# Fitting a nanobody to a DUF3768 domain

How can one binder satisfy a surface that is part oily and part charged? The site on this target, a DUF3768 domain-containing protein from Roseobacteraceae, combines hydrophobic side chains, exposed backbone and polar loops. A partner must cover the nonpolar parts while compensating any polar group it cuts off from water.

The target sequence: MAQSDFILTEEEQDAARIGQIAAQNDAFRTSGGQDRVVKGQLVMTRGVAALSPDVIGMLVQRLVTFDDFTEENDPYGDHCFGVIRFCEAGTEHRFFWKIDLFDVAYQFGSEDAANAEVTRRVLTLMLPEEY

The starting nanobody: QVQLQESGGGLVQAGGSLRLSCAASGGIFKFFTMGWFRQAPGKEREFVAASNASGDSTYYADSVRGRFTISRDNAKNTVYLEMNSLKPEDTAVYYCAAGLGSPETVYGEETYYFWGQGTQVTVSS

Computed backbone of the complex, before any changes:
């Protein structure tokens, strides 16, 4: 039976849409906000901006290479949140990043999150206590 | 915290050239968009030029395009502004800035989280 002959089920349509959003979130994040199609802003909180240069550099590097999506942190599979962990002197430190999706004026939520033409992203690097 | 230190300002006659330098702290320089802004007396601070992290995309205000060149040396954690064909209207305090930007946002001050103290450039007629 050829599946290409049928309209996608509601569940298949939802999964495809989530996959499109995730791919666009990945393109924005891994390009460091420089993607030509998926547009937006990268920002850091005051708490992150106050960290040492070495820590900030490590965070940005791990942000753009991040692939540690878990069911706990990414339950919908849309790649809009992640936890960056690293150990220093026996202490584990945690940092969060998240992507919020807006309309082109950054005033309201996106009208169609899977359509990059009408969506603008804001990726925020933050301390856990700033979430 | 990231610290930025400008140098290379001074007095120059119209038509002359100057090269500004901005040294950035630590190994994080290679991840930042670097920008130059300027503020003349009695005016708002305005965008001059920016370079993305890799240095392969550069951006200029229309008033300086073709006369100013931004470049960066990631091994030295330094960004440069080469200023040629200087005019009296280029007289200003020039600020180095670092931030996380995109092609759409590099022109706005809000993209830049770290700022230098500024260096004076004076162009005499």
């Amino acid at each position: 039976m050829a599946q290409s002959d049928f309209i996608l089920t509601e569940e298949e349509q939802d999964a495809a849409r989530i996959g499109q959003i995730a791919a666009q979130n990945d393109a924005f994040r891994t390009s460091g906000g420089q993607d030509r199609v998926v547009k937006g802003q990268l920002v850091m909180t005051r708490g992150v901006a106050a960290l040492s240069p070495d820590v900030i550099g490590m965070l940005v590097q791990r942000l753009v290479t991040f692939d540690d999506f878990t069911e706990e942190n990414d339950p919908y599979g849309d790649h809009c949140f992640g936890v960056i962990r690293f150990c220093e002197a026996g202490t584990e430190h945690r940092f969060f990043w998240k992507i919020d999706l807006f309309d082109v004026a950054y005033q309201f939520g996106s009208e169609d999150a899977a359509n990059a033409e009408v969506t603008r992203r804001v990726l925020t690097l933050m301390l856990p206590e700033e979430y | 915290q990231v610290q930025l230190q400008e140098s290379g300002g001074g007095l120059v006659q119209a038509g002359g050239s100057l090269r500004l330098s901005c040294a950035a702290s630590g190994g994080i320089f290679k991840f930042f968009t670097m920008g130059w802004f300027r503020q003349a007396p009695g005016k708002e601070r305005e965008f001059v030029a920016a370079s993305n992290a890799s240095g392969d995309s550069t951006y200029y205000a229309d008033s300086v395009r073709g006369r100013f060149t931004i470049s960066r040396d990631n091994a030295k954690n330094t960004v440069y502004l080469e200023m040629n064909s200087l005019k009296p209207e280029d007289t200003a305090v020039y600020y180095c800035a670092a931030g996380l930007g995109s092609p759409e946002t590099v022109y706005g001050e809000e993209t830049y989280y770290f700022w230098g103290q500024g260096t004076q450039v004076t162009v005499s007629s």

All structures here are computer models, and the binding outcomes are predictions drawn from them, not measurements. Numbering runs sequentially along each chain, without an antibody scheme. Mutations are always in the binder, and each mutant is built on and compared with the incumbent, the best design so far.

## Tyr113Phe

How does predicted affinity change with Tyr113Phe?

It falls sharply. Tyr113, in CDR3, rests against the target's Val43 and Met44 and hydrogen-bonds to the Met44 backbone. Phenylalanine keeps the ring but lacks the hydroxyl, and the mutant cannot be placed reliably on the target. This suggests that a polar group is useful beside that strand.

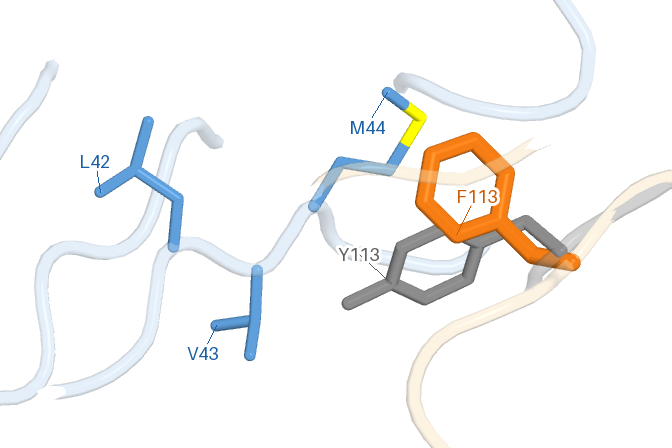
Tyr113Phe is laid onto the earlier pose near Leu42, Val43 and Met44, with the old side chain gray, the new one orange and target residues blue. Only one of the repeated predictions is pictured each time, with dashes for its possible hydrogen bonds; the text follows the consensus of the predictions, so the two can differ.

## Gly27Leu/Phe114Tyr

Is Gly27Leu/Phe114Tyr a favourable change for binding?

No, it is predicted to be strongly unfavourable. Gly27 in CDR1 only grazes the target's Asp54, and Phe114 in CDR3 brushes its Met44, Ala49 and Ile56. The mutant has no dependable pose. Leucine could restrict the loop, or the new hydroxyl could sit poorly among nonpolar neighbours, but the effects cannot be separated.

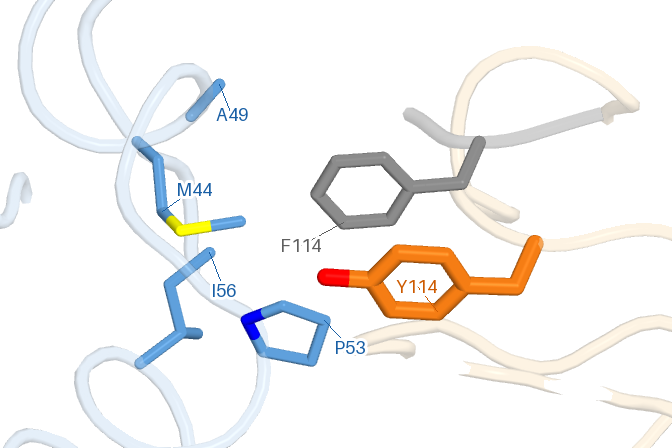
Phe114Tyr is shown with the target's Met44, Ala49, Pro53 and Ile56.

## Phe31His

Does binding get worse or better with Phe31His?

Much worse, the prediction says. Phe31 in CDR1 lies across Gly57, Val60 and Gln61 of a target helix, where glycine's lack of a side chain leaves room for a ring. With histidine, no convincing complex emerges. Its smaller, more polar ring probably covers this patch less well.

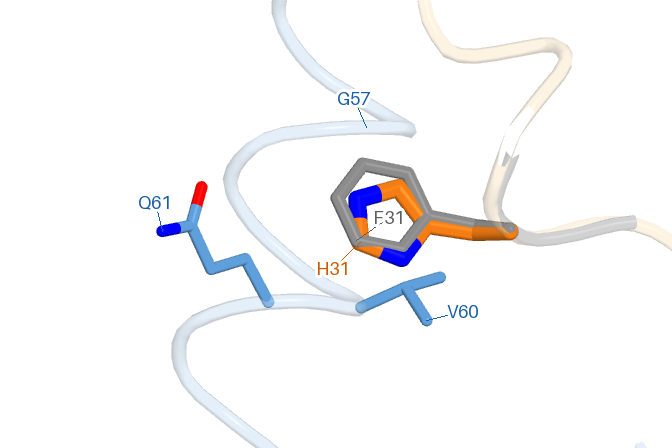
Phe31His is laid onto the earlier pose beside the target's Gly57, Val60 and Gln61.

## Phe31Asn/Gly101Tyr

What happens to predicted affinity with Phe31Asn/Gly101Tyr?

It drops steeply. Asparagine replaces the ring on the target helix with a small amide. Tyrosine adds bulk in CDR3, where the backbone of Gly101 hydrogen-bonds to the target's Gln34. Either could do the damage, and the mutant's placement is too uncertain to reveal new contacts.

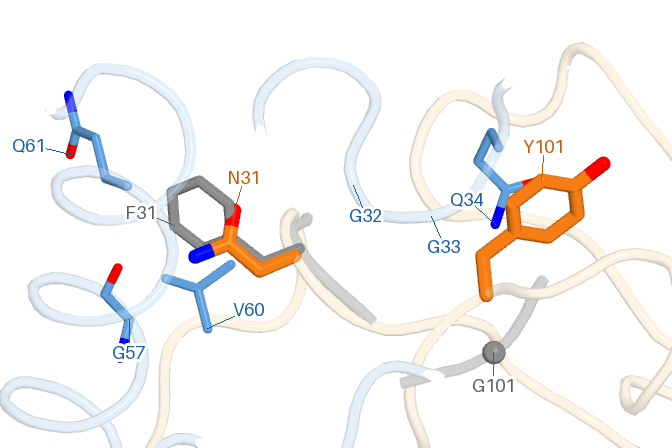
Phe31Asn/Gly101Tyr is laid onto the earlier pose near the target's Gln34, Gly57, Val60 and Gln61.

## Phe31Tyr/Leu100Ile

Does Phe31Tyr/Leu100Ile favour binding?

No, the predicted effect is very harmful, again without a trustworthy pose. Tyrosine brings a hydroxyl to the helix patch. Leu100 in CDR3 nestles against the target's Leu42 and Met44, and isoleucine, branching closer to the backbone, may fit there differently. Neither can be singled out, and the starting design remains the incumbent.

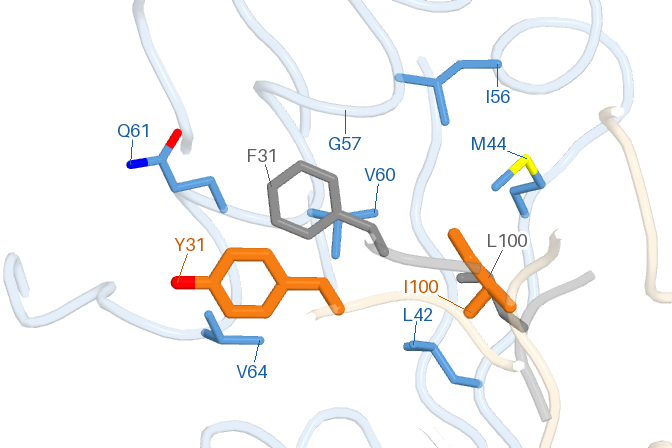
Phe31Tyr/Leu100Ile is shown with target residues including Leu42, Met44, Val60 and Gln61.

## Thr33Ile/Ser57Asp/Gly108Arg/Tyr113Gln

Is binding worse or better with Thr33Ile/Ser57Asp/Gly108Arg/Tyr113Gln?

Better, according to the model, and this mutant becomes the incumbent. Three positions without steady contacts now reach the target: Ile33 in CDR1 leans on Gln34, Asp57 in CDR2 forms a salt bridge with Arg36, and Arg108 in CDR3 grazes Gln41. The binder's Ala53 backbone takes over from Gly101 in hydrogen-bonding to Gln34, while Ile28 loses the target's Pro53.

Gln113 stays against Met44 but lacks tyrosine's Val43 contact and, in this model, its hydrogen bond. That bond therefore seems dispensable here. The new charge pair may compensate, though no mutation is tested alone.

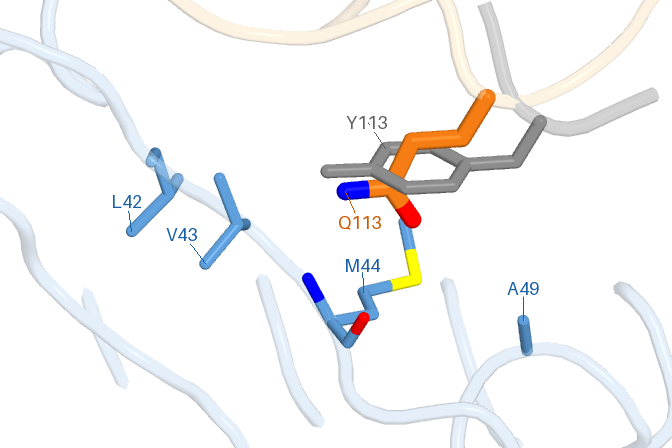
Tyr113Gln is shown with the target's Leu42, Val43, Met44 and Ala49.

## Ile28Leu/Phe31Trp/Asn52Lys/Tyr59Phe

How does predicted affinity respond to Ile28Leu/Phe31Trp/Asn52Lys/Tyr59Phe?

It holds about steady, so the incumbent stays. In CDR1, Leu28 keeps the target's Ile56 and Gly57 and adds Pro53, while Trp31 keeps Val60 and trades Gln61 for Val64. A large, mostly nonpolar ring thus seems acceptable at 31. In CDR2, position 59 remains out of contact, but Lys52 brings a positive charge near the target's Arg36, and Ala53 loses its bond to Gln34. Gains and losses may cancel.

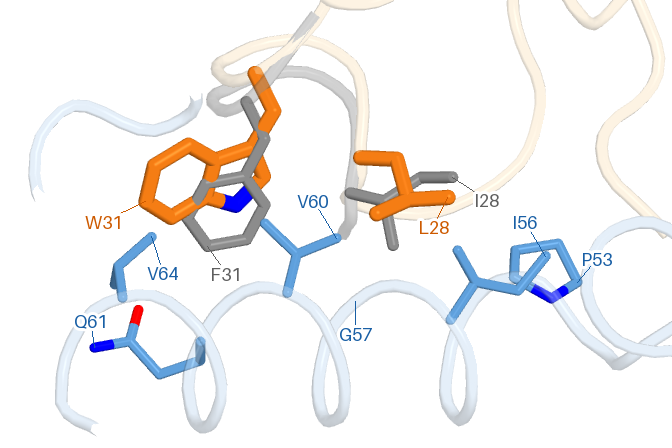
Ile28Leu and Phe31Trp are shown with the target's Pro53, Ile56, Gly57, Val60, Gln61 and Val64.

## Gly26Ala/Gly101Tyr

Is Gly26Ala/Gly101Tyr good for binding?

No, it is predicted to be much weaker. In CDR1, Ala26 loses glycine's faint contact with the target's Pro53. Tyr101 presses against the target's Gly33 and Gln34 and makes a backbone hydrogen bond with Leu42, but neighbouring Ser102 loses its bond to the target's Gly40 backbone. Both mutants carrying Tyr101 fare badly, hinting that this spot suits glycine, although each includes another mutation.

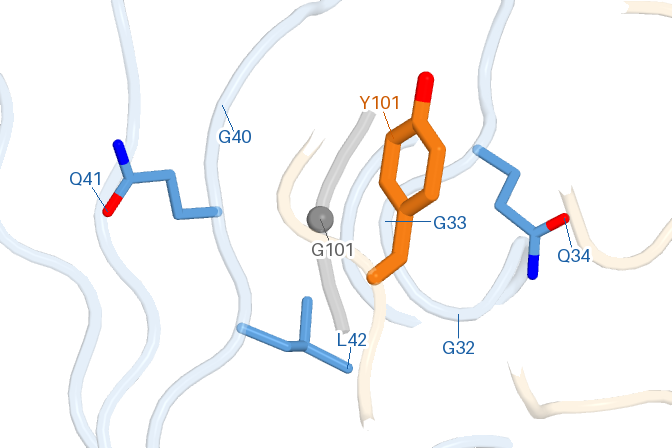
Gly101Tyr is shown with the target's Gly32, Gly33, Gln34, Gly40, Gln41 and Leu42.

## Phe32Leu

Will Phe32Leu make binding worse or better?

Most likely neither, as modelled, and it is not kept. Phe32 in CDR1 only skims the target's Met44, and leucine makes no steady contact, so little is apparently at stake. A salt bridge appears between the binder's Glu104 and the target's Lys39 without a net benefit.

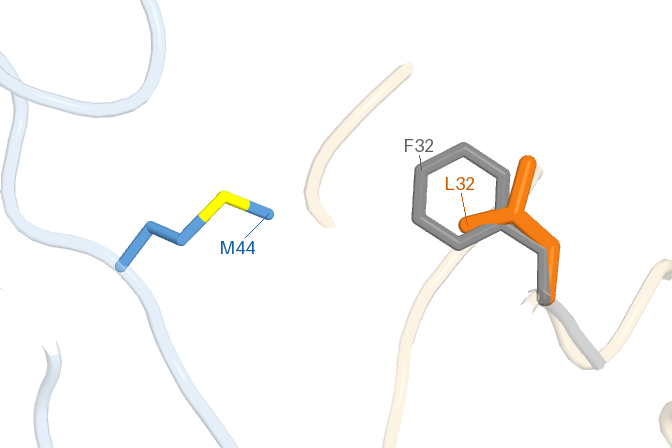
Phe32Leu is shown beside the target's Met44.

## Phe32Trp/Asn52Thr

What does Phe32Trp/Asn52Thr do to predicted affinity?

It lowers it. Trp32 brushes the target's Ile56 and Gly57 instead of Met44, while Thr52, like asparagine, just reaches Gln34. The pose shifts: the binder's Leu100 and Phe114 find Val60 and Pro53, but Ile28 leaves Ile56, Glu104 leaves Lys39 and Phe114 leaves Met44. The bulkier ring may displace the binder, though threonine could contribute.

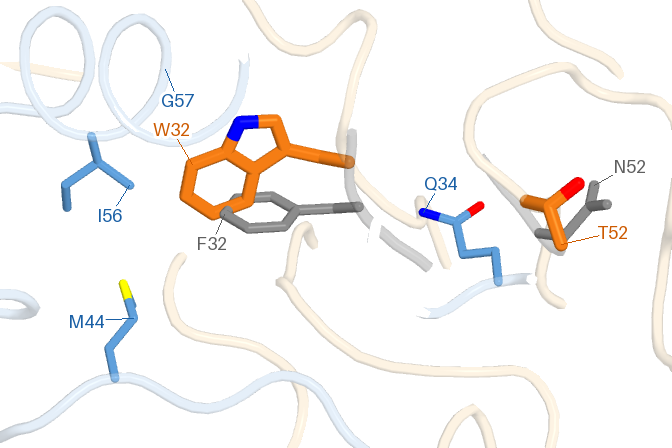
Phe32Trp/Asn52Thr is shown with the target's Gln34, Met44, Ile56 and Gly57.

## Thr105Val

Is Thr105Val a favourable substitution?

Yes, binding is predicted to improve, giving a new incumbent. Thr105 in CDR3 sits against the target's Gln41. Valine swaps its hydroxyl for a methyl group and lightly touches Gly40, Gln41 and Tyr106, while the binder's Ser102 gains contact with Lys39. These modest changes do not clearly explain the gain; valine may simply be easier to shield from water.

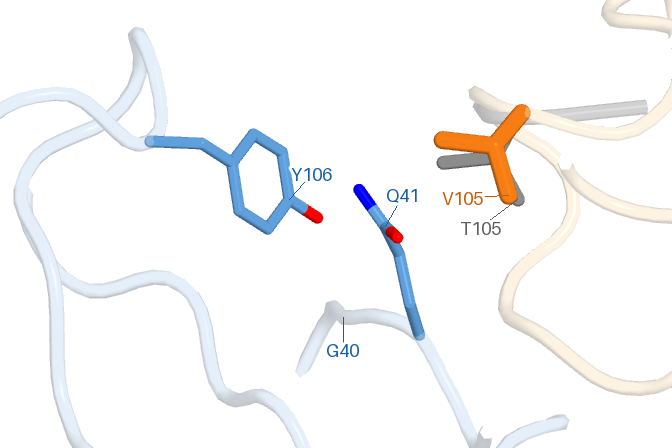
Thr105Val is shown with the target's Gly40, Gln41 and Tyr106.

## Glu104Asp/Thr111Ile

Does binding weaken or strengthen with Glu104Asp/Thr111Ile?

It is expected to strengthen, and both CDR3 mutations are carried forward. Asp104 keeps glutamate's contact with the target's Lys39 and its salt bridge with Arg120, but gives up a hydrogen bond to Tyr106. Ile111 reaches the target's Gln41, where threonine made no steady contact, and Phe31 regains Gly57. A shorter, less flexible acid could help, as could the added nonpolar surface.

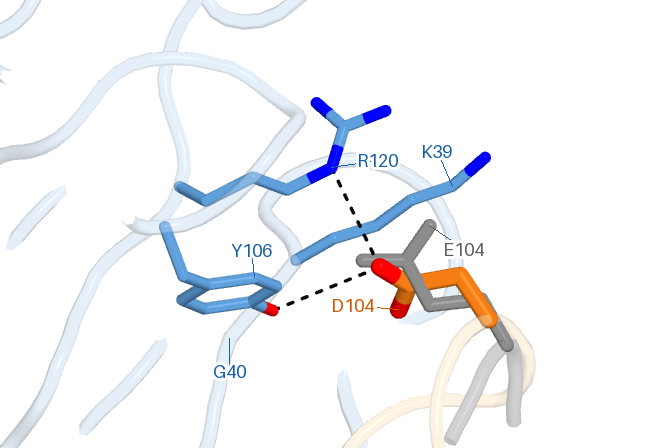
Glu104Asp is shown with the target's Lys39, Gly40, Tyr106 and Arg120.

## Pro103Asp/Val105Ile

Which way does predicted affinity move with Pro103Asp/Val105Ile?

It rises, and this mutant takes over as incumbent. Pro103 in CDR3 only grazes the target's Asp35, whereas aspartate forms a salt bridge with Lys39. Ile105 keeps valine's contact with Gln41 but not with Tyr106, and the binder's Phe31 and Ile111 lose their recent gains. A second acid facing this basic patch is a plausible cause, though it is not tested alone.

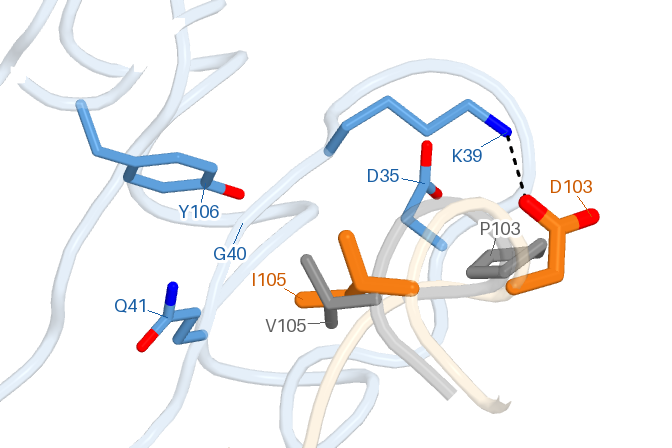
Pro103Asp/Val105Ile is shown with the target's Asp35, Lys39, Gly40, Gln41 and Tyr106.

## Asp104Tyr/Ile105Tyr

Does Asp104Tyr/Ile105Tyr help binding?

No, it is computed to be strongly unfavourable. Tyr104 touches and hydrogen-bonds to the target's Lys39, but the salt bridge with Arg120 is gone. Tyr105 leaves Gln41 to meet the target's Tyr106 and hydrogen-bond to its Val104 backbone. Farther away, the binder's Val2 and Ile28 lose Pro53, and the Phe31 backbone loses its bond to Gln34. The new bonds apparently cannot repay these losses.

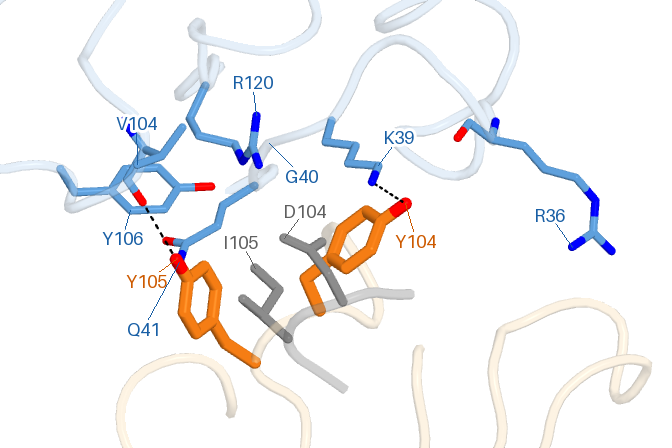
Asp104Tyr/Ile105Tyr is shown with target residues including Lys39, Gln41, Val104, Tyr106 and Arg120.

## Ile28Ser/Asp104Gln

Is binding better or worse with Ile28Ser/Asp104Gln?

Far worse, by the prediction. Small, polar Ser28 gives up isoleucine's hold on the target's Pro53 and Ile56, and neutral Gln104 loses both Lys39 and Arg120. The pose shifts, and although Leu100 gains Met44 and Val60, the binder's Phe31 and Ile33 lose their links to Gln34. Two separate anchors disappear together, so their shares of the loss are unknown.

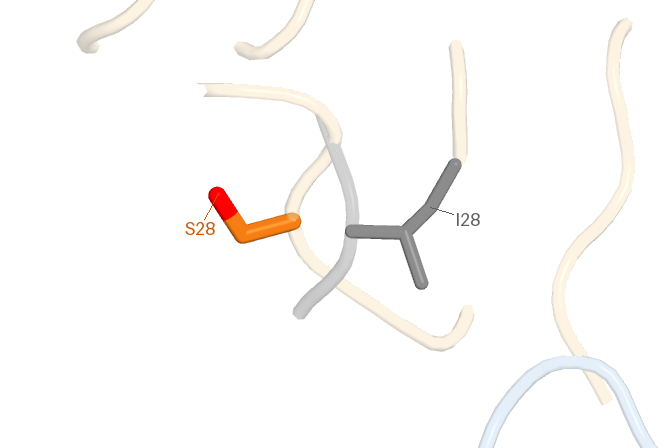
Ile28Ser is shown with the old binder laid onto the new pose, with no target residue close enough to draw.

## The best design

Which design comes out ahead?

It is the one carrying Thr33Ile/Ser57Asp/Pro103Asp/Glu104Asp/Thr105Ile/Gly108Arg/Thr111Ile/Tyr113Gln. It is predicted to bind far better than the start, with a confidently modelled interface in which Gln113 does hydrogen-bond to the target's Met44 backbone.

Its sequence: QVQLQESGGGLVQAGGSLRLSCAASGGIFKFFIMGWFRQAPGKEREFVAASNASGDDTYYADSVRGRFTISRDNAKNTVYLEMNSLKPEDTAVYYCAAGLGSDDIVYREEIYQFWGQGTQVTVSS

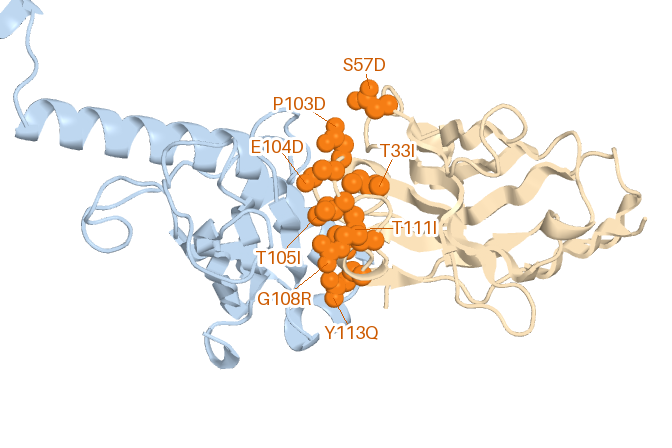
The final complex shows the target in pale blue and the binder in pale orange, with side chains that differ from the start as orange spheres.

## What does this target want from a binder?

The predictions favour nonpolar cover for the helices and strand: an aliphatic residue at binder position 28 against Pro53 and Ile56, a large hydrophobic ring at 31 against Val60, leucine at 100 against Leu42, and phenylalanine at 114 against Met44 and Ala49.

Around the target's loops, they favour acids at 57, 103 and 104, facing Arg36, Lys39 and Arg120 respectively, with isoleucine at 33 against Gln34 and valine or isoleucine at 105 against Gln41. Ser102 and a polar side chain at 113 supply partners for exposed target backbone.

They disfavour histidine at 31 and phenylalanine at 113. On the less direct evidence of combined mutations, they also argue against bulk at 101, tryptophan at 32, serine at 28 and removing the charge at 104.